The target is a bacterial protein containing a DUF7768 domain. Its site is a helical surface, hydrophobic in the middle and bordered by loops carrying polar and charged residues. Every structure here is modelled, and every effect on binding comes from computation rather than experiment.

Target sequence: MKPVYIAHPLRGNVDKNIESITAICEEIHEQGEVIPFSPIHAFGFVNPVGDQTLVMKYCLMLLLKAEELWVYGDWQQSEGCCIEVGYARSAGIPIKFMGGMMS

Starting design, a 94-residue minibinder: MSKKERIKRKLFEAFEMMLEALKSGEASKEYLARIIEELIKNPTPEEKRALKNFFKSLLKAFKNSNGRELFKVSDERRKEMLELFKKIIKILEQ

Co-folded model of the target and the binder:
């Protein structure tokens, strides 16, 4: 079962974004085909509206170990998602642009 | 170490150096000299292309982060970083 890094916007409407990525990860888990890693859930103890410099470093270190990057939501408007996508493209990590998979 | 793993490591090193520049207050000129010396001295063609593409992605990400900025830095520092990315990309194109 391959590890998959789940990228989703957080900043903006934080509560709505967390609801969205939580539902997405629940569906992925129910399918049971990949190991979903959500940095939003993993680092939920960090203030989402504060400085995210160190969290972003952690995220890229973990993305290095993922076999794929799956991208959800309005990622082009998210600085964090754009960095993750840019890193994966440059590093040759396969990317899937999934949209907002809720159901 | 495989060629893919070397590229992943170089890209991560580039990201770490960017983060240091954001936090240190180091002048853009000194940071650029260090980037040139440490990251882009004698790269393979694949490494050069990957670094260039990554800095282009960083440039795009920093330009489009209106109102939802991930890195809490002054507008002045953000402008400095954008100019730094442009200079690095230009060097990598040579």
């Amino acid at each position: 079962m391959k590890p998959v890094y789940i990228a989703h916007p957080l900043r903006g409407n934080v509560d709505k974004n967390i609801e969205s990525i939580t539902a997405i990860c629940e569906e992925i888990h129910e399918q049971g085909e990949v190991i979903p890693f959500s940095p939003i859930h993993a680092f939920g103890f960090v203030n989402p509206v504060g400085d995210q410099t160190l969290v972003m470093k952690y995220c890229l270190m973990l993305l290095l170990k993922a076999e794929e990057l799956w991208v959800y939501g309005d990622w082009q408007q998210s600085e964090g998602c754009c960095i993750e996508v840019g890193y994966a493209r440059s590093a040759g990590i396969p990317i899937k642009f999934m949209g907002g998979m809720m159901s | 170490m495989s060629k893919k793993e070397r590229i992943k490591r170089k890209l991560f090193e580039a990201f770490e150096m960017m983060l240091e520049a954001l936090k240190s207050g180091e002048a853009s000129k000194e940071y650029l000299a260090r980037i040139i010396e440490e990251l882009i001295k004698n790269p393979t063609p694949e490494e050069k292309r990957a670094l260039k593409n990554f800095f282009k992605s960083l440039l795009k990400a920093f330009k489009n982060s209106n109102g939802r900025e991930l890195f809490k830095v002054s507008d002045e520092r953000r402008k400095e970083m954008l100019e730094l990315f442009k200079k690095i990309i230009k060097i990598l194109e040579q």

The binder's first helix lays L11, F12 and F15 across the target's M56, L60, M61, I83 and Y87, and its third helix sets F54 against target G86 and Y87. A binder loop that includes R68 to K72 reaches the rim around target R11, Q52 and E79. This design is the initial running best, and each variant is built on the running best of the moment.

L11R with E69L in the binder, compared with the running best, is predicted to bind far more loosely. The model cannot place this variant reliably. Binder L11 normally lies against target Y87, S90 and A91, where a charged arginine is probably hard to accommodate, though the loop mutation may share the blame.

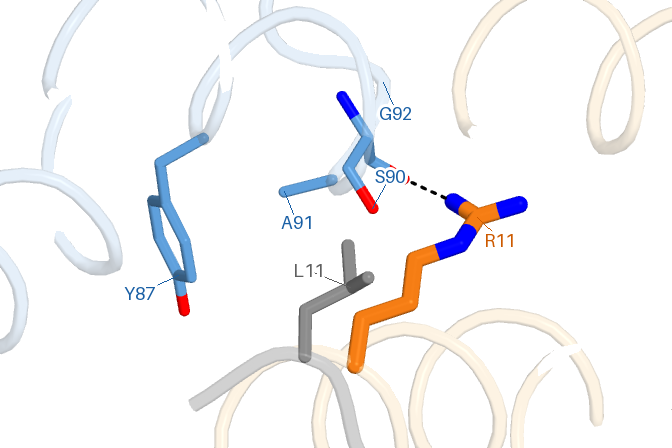
L11R beside target Y87, S90, A91 and G92, with the old side chain gray, the new one orange and target residues blue. The close-ups each come from a single predicted structure, whose polar contacts are dashed; only those that persist from model to model count as bonds in the text.

Introduced into the running best, N53L, F54R and R68E produce a large predicted loss in binding. No dependable complex emerges. Binder N53 only grazes the target, but F54 covers target G86 and Y87, and R68 rests against target R11 and G12. Glycine leaves an exposed patch of helix that suits a flat ring, so F54R is a reasonable suspect.

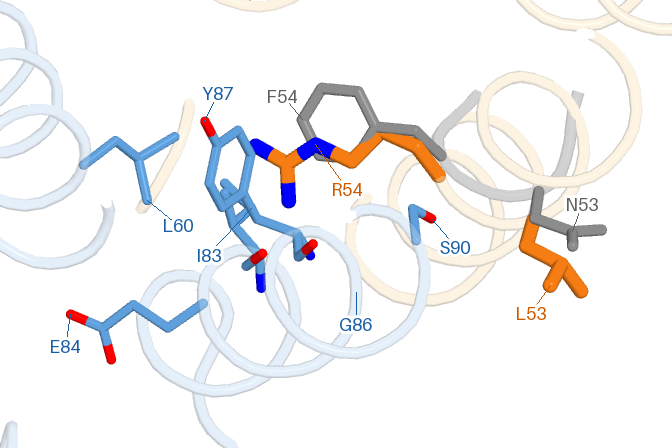
F54R and N53L, laid onto the earlier pose, near target I83, G86, Y87 and S90.

With A50L, F71H and R78N, predicted binding deteriorates. Binder L50 gains contact with target S90, but H71 trades the phenylalanine's packing against target T53, M56 and I83 for a hydrogen bond to D51. Binder position 78 also loses its salt bridge to target E79. The new contacts apparently do not repay these losses.

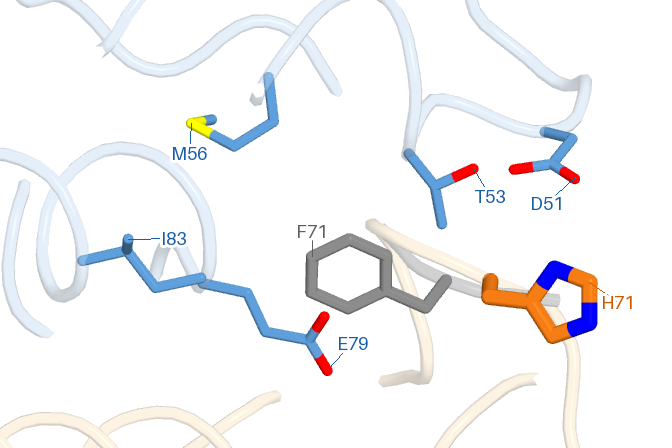
F71H among target D51, T53, M56, E79 and I83.

F15M with F71M gives much looser modelled binding than the running best. Binder F15 spans target M56, K57, L60 and I83, whereas the methionine keeps only L60; at binder position 71, only target T53 remains. Both replacements are hydrophobic, which suggests that the breadth and rigidity of the rings matter too.

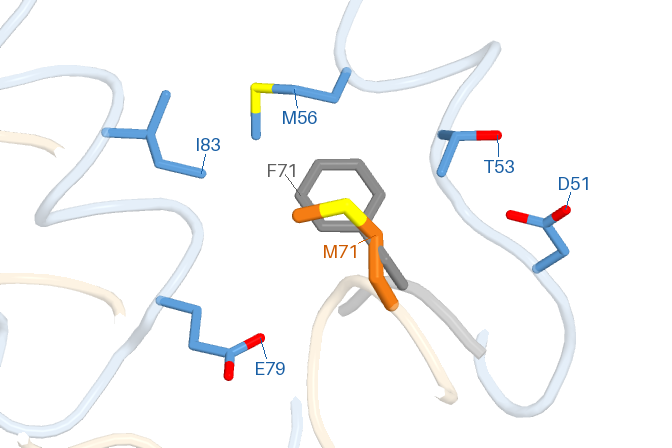
F71M with target D51, T53, M56, E79 and I83.

Introducing K8I, R68E and K72H brings a steep predicted loss in binding. Binder I8 still meets target L64 but lacks the backbone hydrogen bond to Y87, and E68 hardly reaches target R11 and G12. Binder H72 gains hydrogen bonds to target R11 and the backbone of V49 and G50. Nearby, however, binder L70 loses its backbone pairing with target Q52, and F15 and F71 lose some packing, which may outweigh those gains.

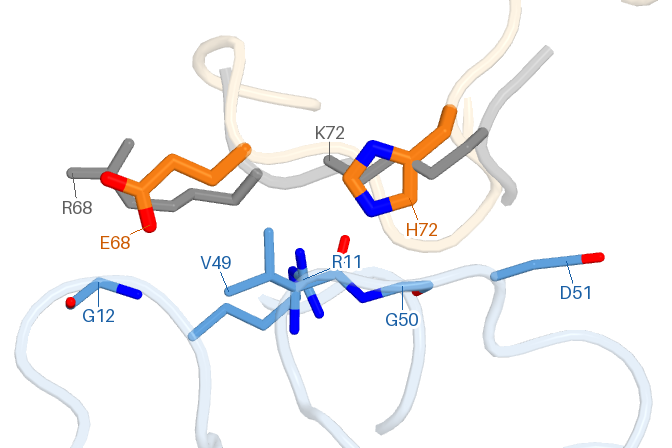
K72H and R68E near target R11, G12, V49, G50 and D51.

For I7S, E16Y and S57T, computed binding falls far below the running best. The variant has no trustworthy placement. Tyrosine cannot preserve binder E16's salt bridge to target K57, and a branched threonine might crowd target G86. Binder I7 has little target contact, though it could support the fold.

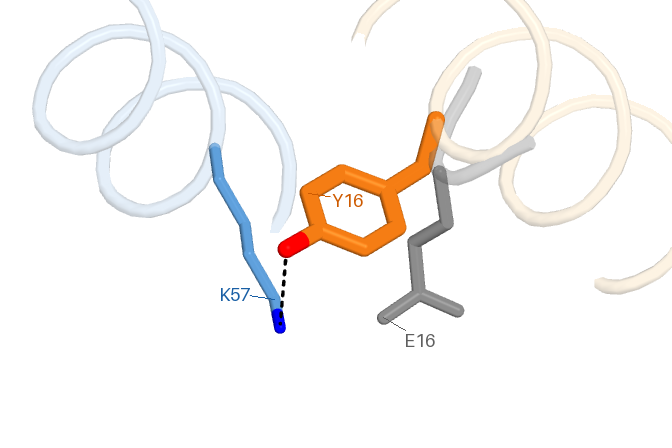
E16Y beside target K57.

F12L, N64R and M81Y together are predicted to bind more tightly than the running best. Binder L12 keeps target L60 and M61 and exchanges K57 for L64, making its surroundings more uniformly hydrophobic. Binder R64 reaches the backbone of target Q76, where the asparagine made no lasting contact, while Y81 stays off the interface. Some loop contacts lapse, including binder L70's backbone pairing with target Q52. No single mutation can be credited, and all three go forward in the new running best.

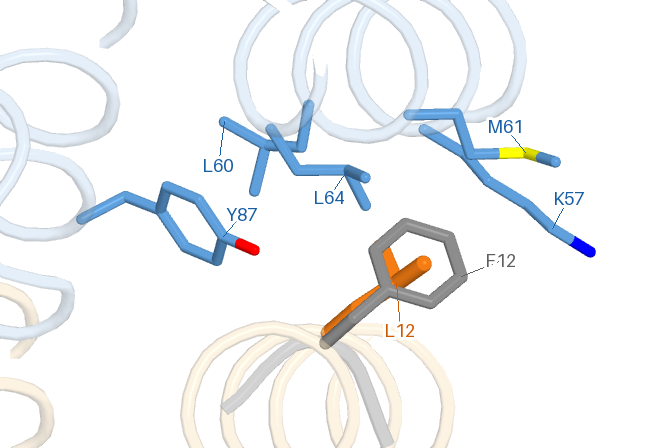
F12L among target K57, L60, M61, L64 and Y87.

Added to this design, E5M, L11G and E69D cause a large loss in predicted binding. The docking becomes uncertain. Binder E5 is peripheral, and D69 shortens a side chain lying against target E79. The likelier cause is L11G, which removes the side chain covering target Y87, S90 and A91 and puts a flexible glycine into a helix.

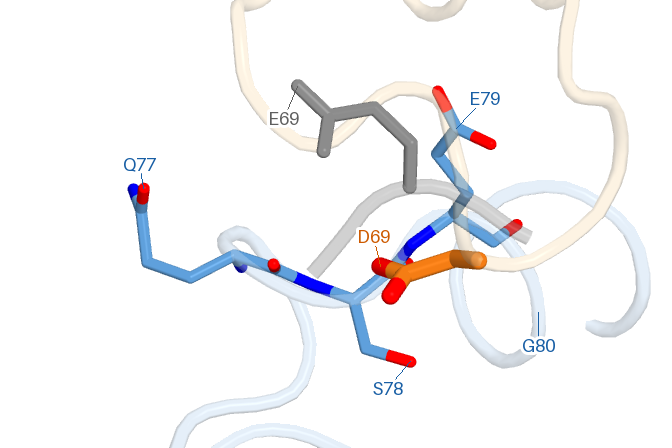
E69D, laid onto the earlier pose, near target Q77, S78, E79 and G80.

With L11G, N66S and L70Y, predicted binding deteriorates sharply. Again there is no reliable complex to inspect. The mutations alter binder N66, which hydrogen-bonds to the backbone of target Q77, and L70, which contacts target Q52, M56 and E79. The recurrence of L11G points toward binder position 11 without isolating it.

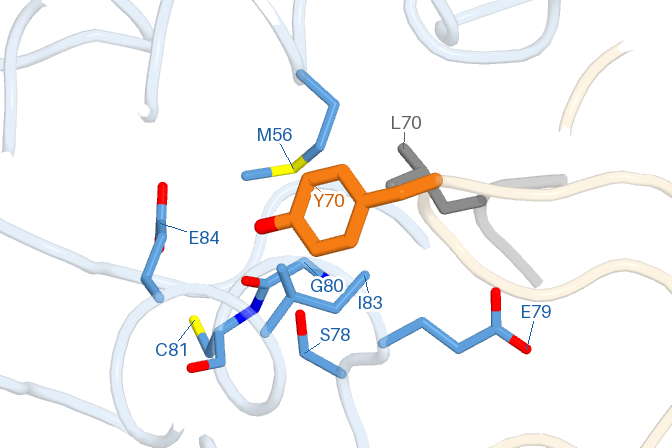
L70Y, laid onto the earlier pose, near target M56, E79, G80 and I83.

L70Y with K72G, compared with the running best, gives looser predicted binding. Binder Y70 extends to target R11 and G80 and restores the backbone pairing with Q52, while G72 removes a positive charge close to target R11. These changes look favorable, so the contacts do not explain the result. Glycine may make the loop too flexible.

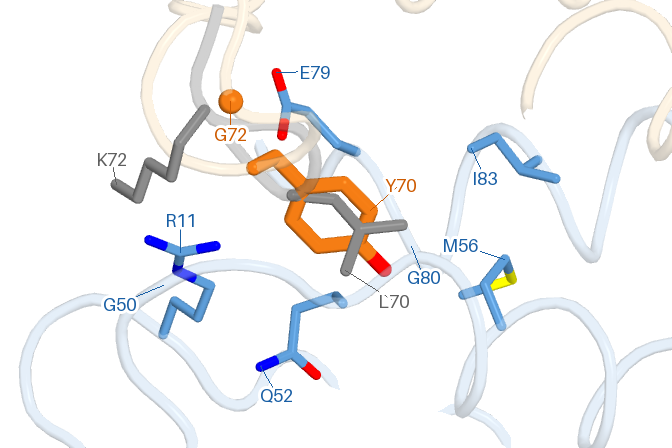
L70Y and K72G with target R11, G50, Q52, M56, E79 and G80.

Introduced into the running best, L11W, L58M and R64L produce a large computed loss in binding. Binder W11 contacts target I83 and Y87 but abandons S90 and A91. Binder M58 sits more fully against target I83, and L64 lies along target Q77 to E79 without the hydrogen bond to Q76. Binder K8 and F54 also lose contacts, as though the bulky tryptophan disturbs the seating of the helices.

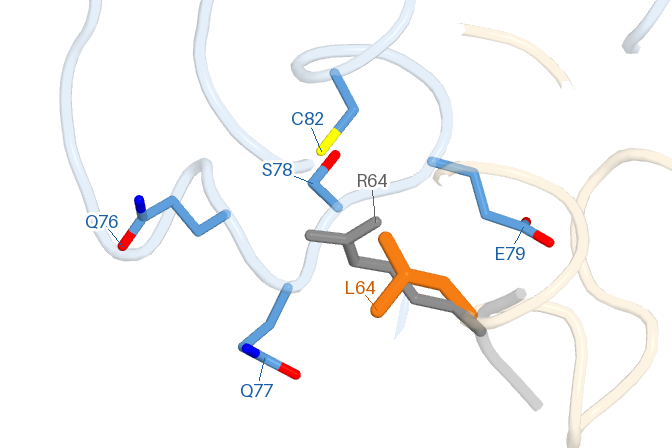
R64L beside target Q76, Q77, S78, E79 and C82.

With A61V and R68H, predicted binding improves. Binder A61 only brushes the target, whereas valine rests against E79 and I83, plausibly filling a small gap. Binder H68 gives up the contact with target R11, which may ease repulsion between two arginines, and binder L70 regains its backbone pairing with target Q52. Either mutation could be responsible, and both join the running best.

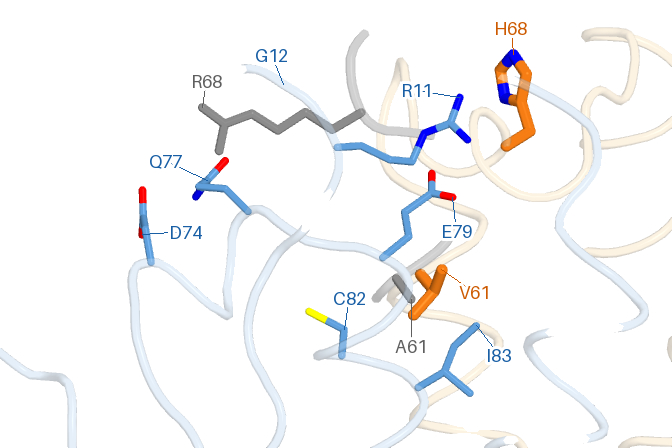
A61V and R68H near target R11, E79, C82 and I83.

L19V, E69D and L70Y give about the same predicted binding as the running best. Binder V19 keeps target T53 but loses K57. Binder D69 swaps an unfavorable approach to target E79 for a salt bridge to R11, and Y70 spreads over more surface but loses the backbone hydrogen bond to target E79. Gains and losses seem to cancel, and the variant is not kept.

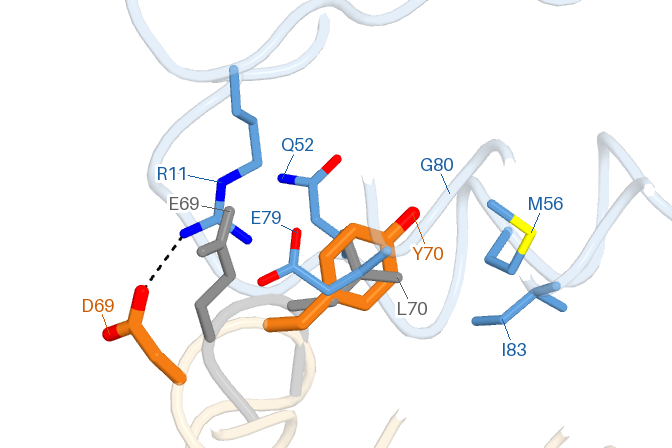
L70Y and E69D among target R11, Q52, M56, E79, G80 and I83.

Introducing L19V, H68A and V73I produces a predicted gain in binding. Binder V19 again touches only target T53, and I73 has no persistent target contact. Binder A68 takes over from G67 in making a backbone hydrogen bond to target E79, while binder F15 adds target K57 and L70 adds I83. A better-settled loop is one possible reason, and this variant becomes the running best.

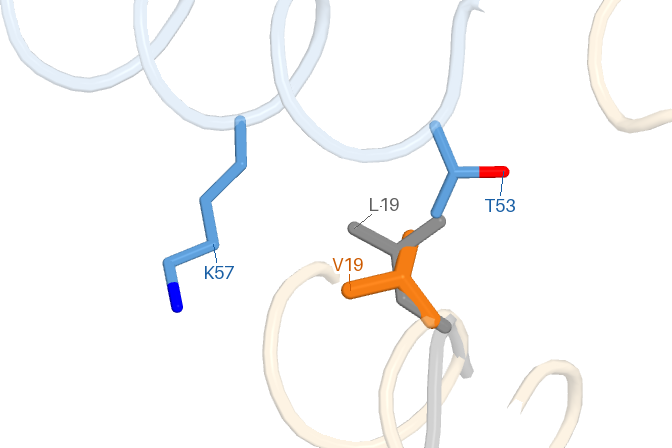
L19V beside target T53 and K57.

For L12P, F15L and F71L, modelled binding drops far below the running best. The binder finds no convincing position. Proline probably distorts the first helix where it meets target L60, M61 and L64, and the leucines remove both rings that contact target I83.

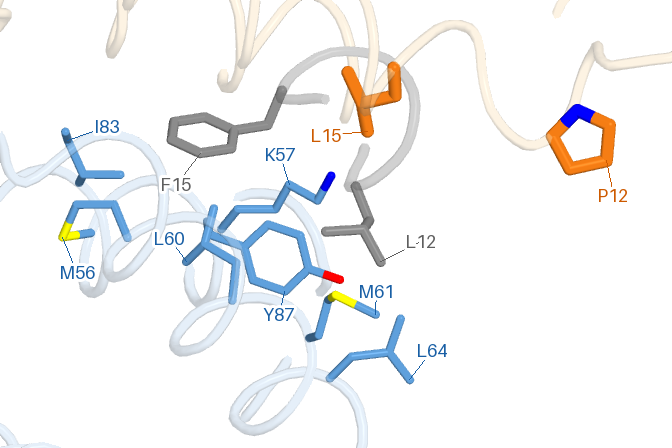
F15L and L12P, laid onto the earlier pose, near target M56, K57, L60, M61, L64 and I83.

I7V, F54A and R64S are predicted to bind far more loosely than the running best. The complex is too uncertain to read. Binder I7 is marginal to the interface, but alanine cannot cover target G86 and Y87 as F54 does, and serine is probably too short to reach target Q76.

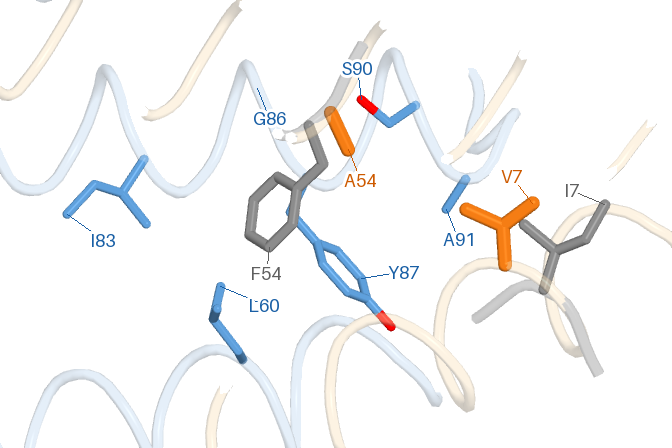
F54A and I7V, laid onto the earlier pose, near target G86, Y87, S90 and A91.

Introduced into the running best, E13R and L70Y produce no net change in predicted binding. Binder position 13 stays clear of the target. Binder Y70 keeps the pairing with target Q52 and trades M56 and I83 for R11 and G80, while the loop loses backbone hydrogen bonds to target E79. The ring seems to relocate contact without adding value, and neither mutation is kept.

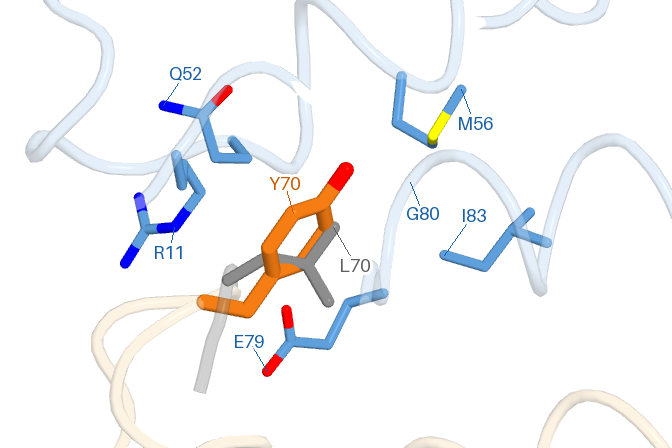
L70Y among target R11, Q52, M56, E79, G80 and I83.

With E69D and L70Y, predicted binding holds steady. Binder D69 preserves the salt bridge to target R11 and avoids the like charge of E79, but the loop again loses backbone hydrogen bonds to that residue. Binder Y70 shifts its contacts as before, and the running best stands. The tolerance of both mutations here suggests that their companions, notably L11G and K72G, drove the earlier losses.

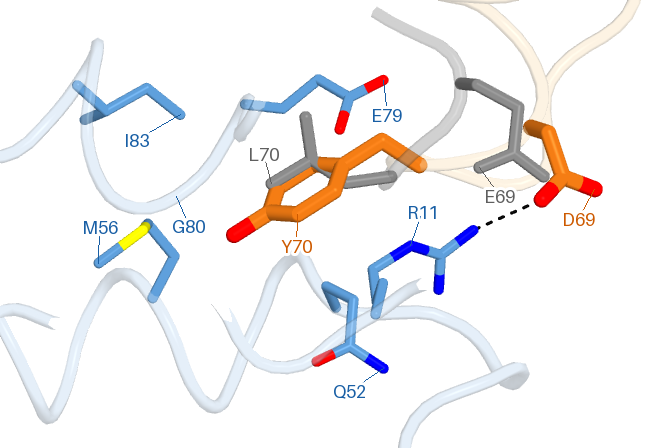
L70Y and E69D with target R11, Q52, M56, E79, G80 and I83.

L12V, E69T and L70Q give far looser predicted binding than the running best. The binder shifts on the target. Its V12 exchanges target L64 for Y87, T69 loses its hold on target R11 and E79, and Q70 merely skims target Q77. New salt bridges to target K57 and K65 apparently cannot replace the loop's anchorage.

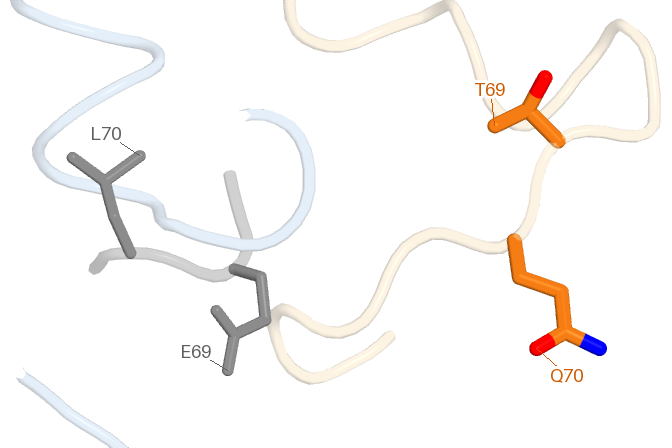
L70Q and E69T, with the old binder laid onto the new pose and no target residue close enough to draw.

The best design overall is the one produced by L19V, H68A and V73I. Relative to the start it carries F12L, L19V, A61V, N64R, R68A, V73I and M81Y, and it is predicted to bind far better, with a confidently modelled interface.

Final design: MSKKERIKRKLLEAFEMMVEALKSGEASKEYLARIIEELIKNPTPEEKRALKNFFKSLLKVFKRSNGAELFKISDERRKEYLELFKKIIKILEQ

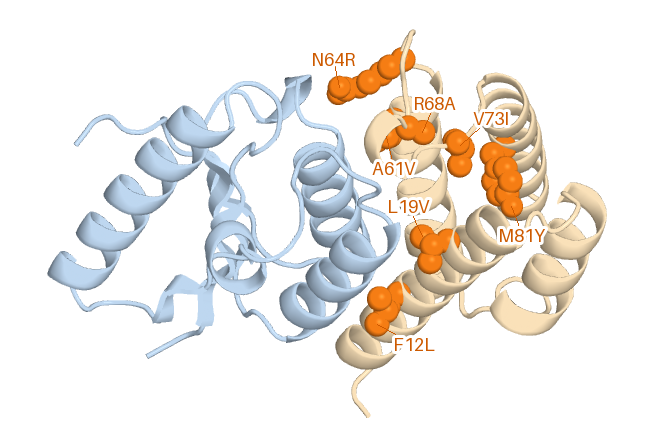
The final complex, with the target pale blue, the binder pale orange and side chains that differ from the start as orange spheres.

The predictions favor a well-fitted hydrophobic center, although the mutations always came in groups and each preference is an inference. Binder position 11 suits leucine against target Y87, S90 and A91, and position 12 suits leucine against target L60, M61 and L64. Phenylalanines at binder positions 15 and 71 flank target I83, while another at 54 covers target G86 and Y87.

At the rim, the favored binder has valine at 61 against target E79, a long hydrogen-bond donor at 64 reaching target Q76, and a small residue at 68. It keeps an acid at 69 near target R11, leucine or tyrosine at 70 with its backbone paired to target Q52, and lysine at 72. The predictions argue against glycine, arginine or tryptophan at binder position 11, proline in the first helix, replacing the three phenylalanines, and giving up the loop's anchorage for polar contacts elsewhere.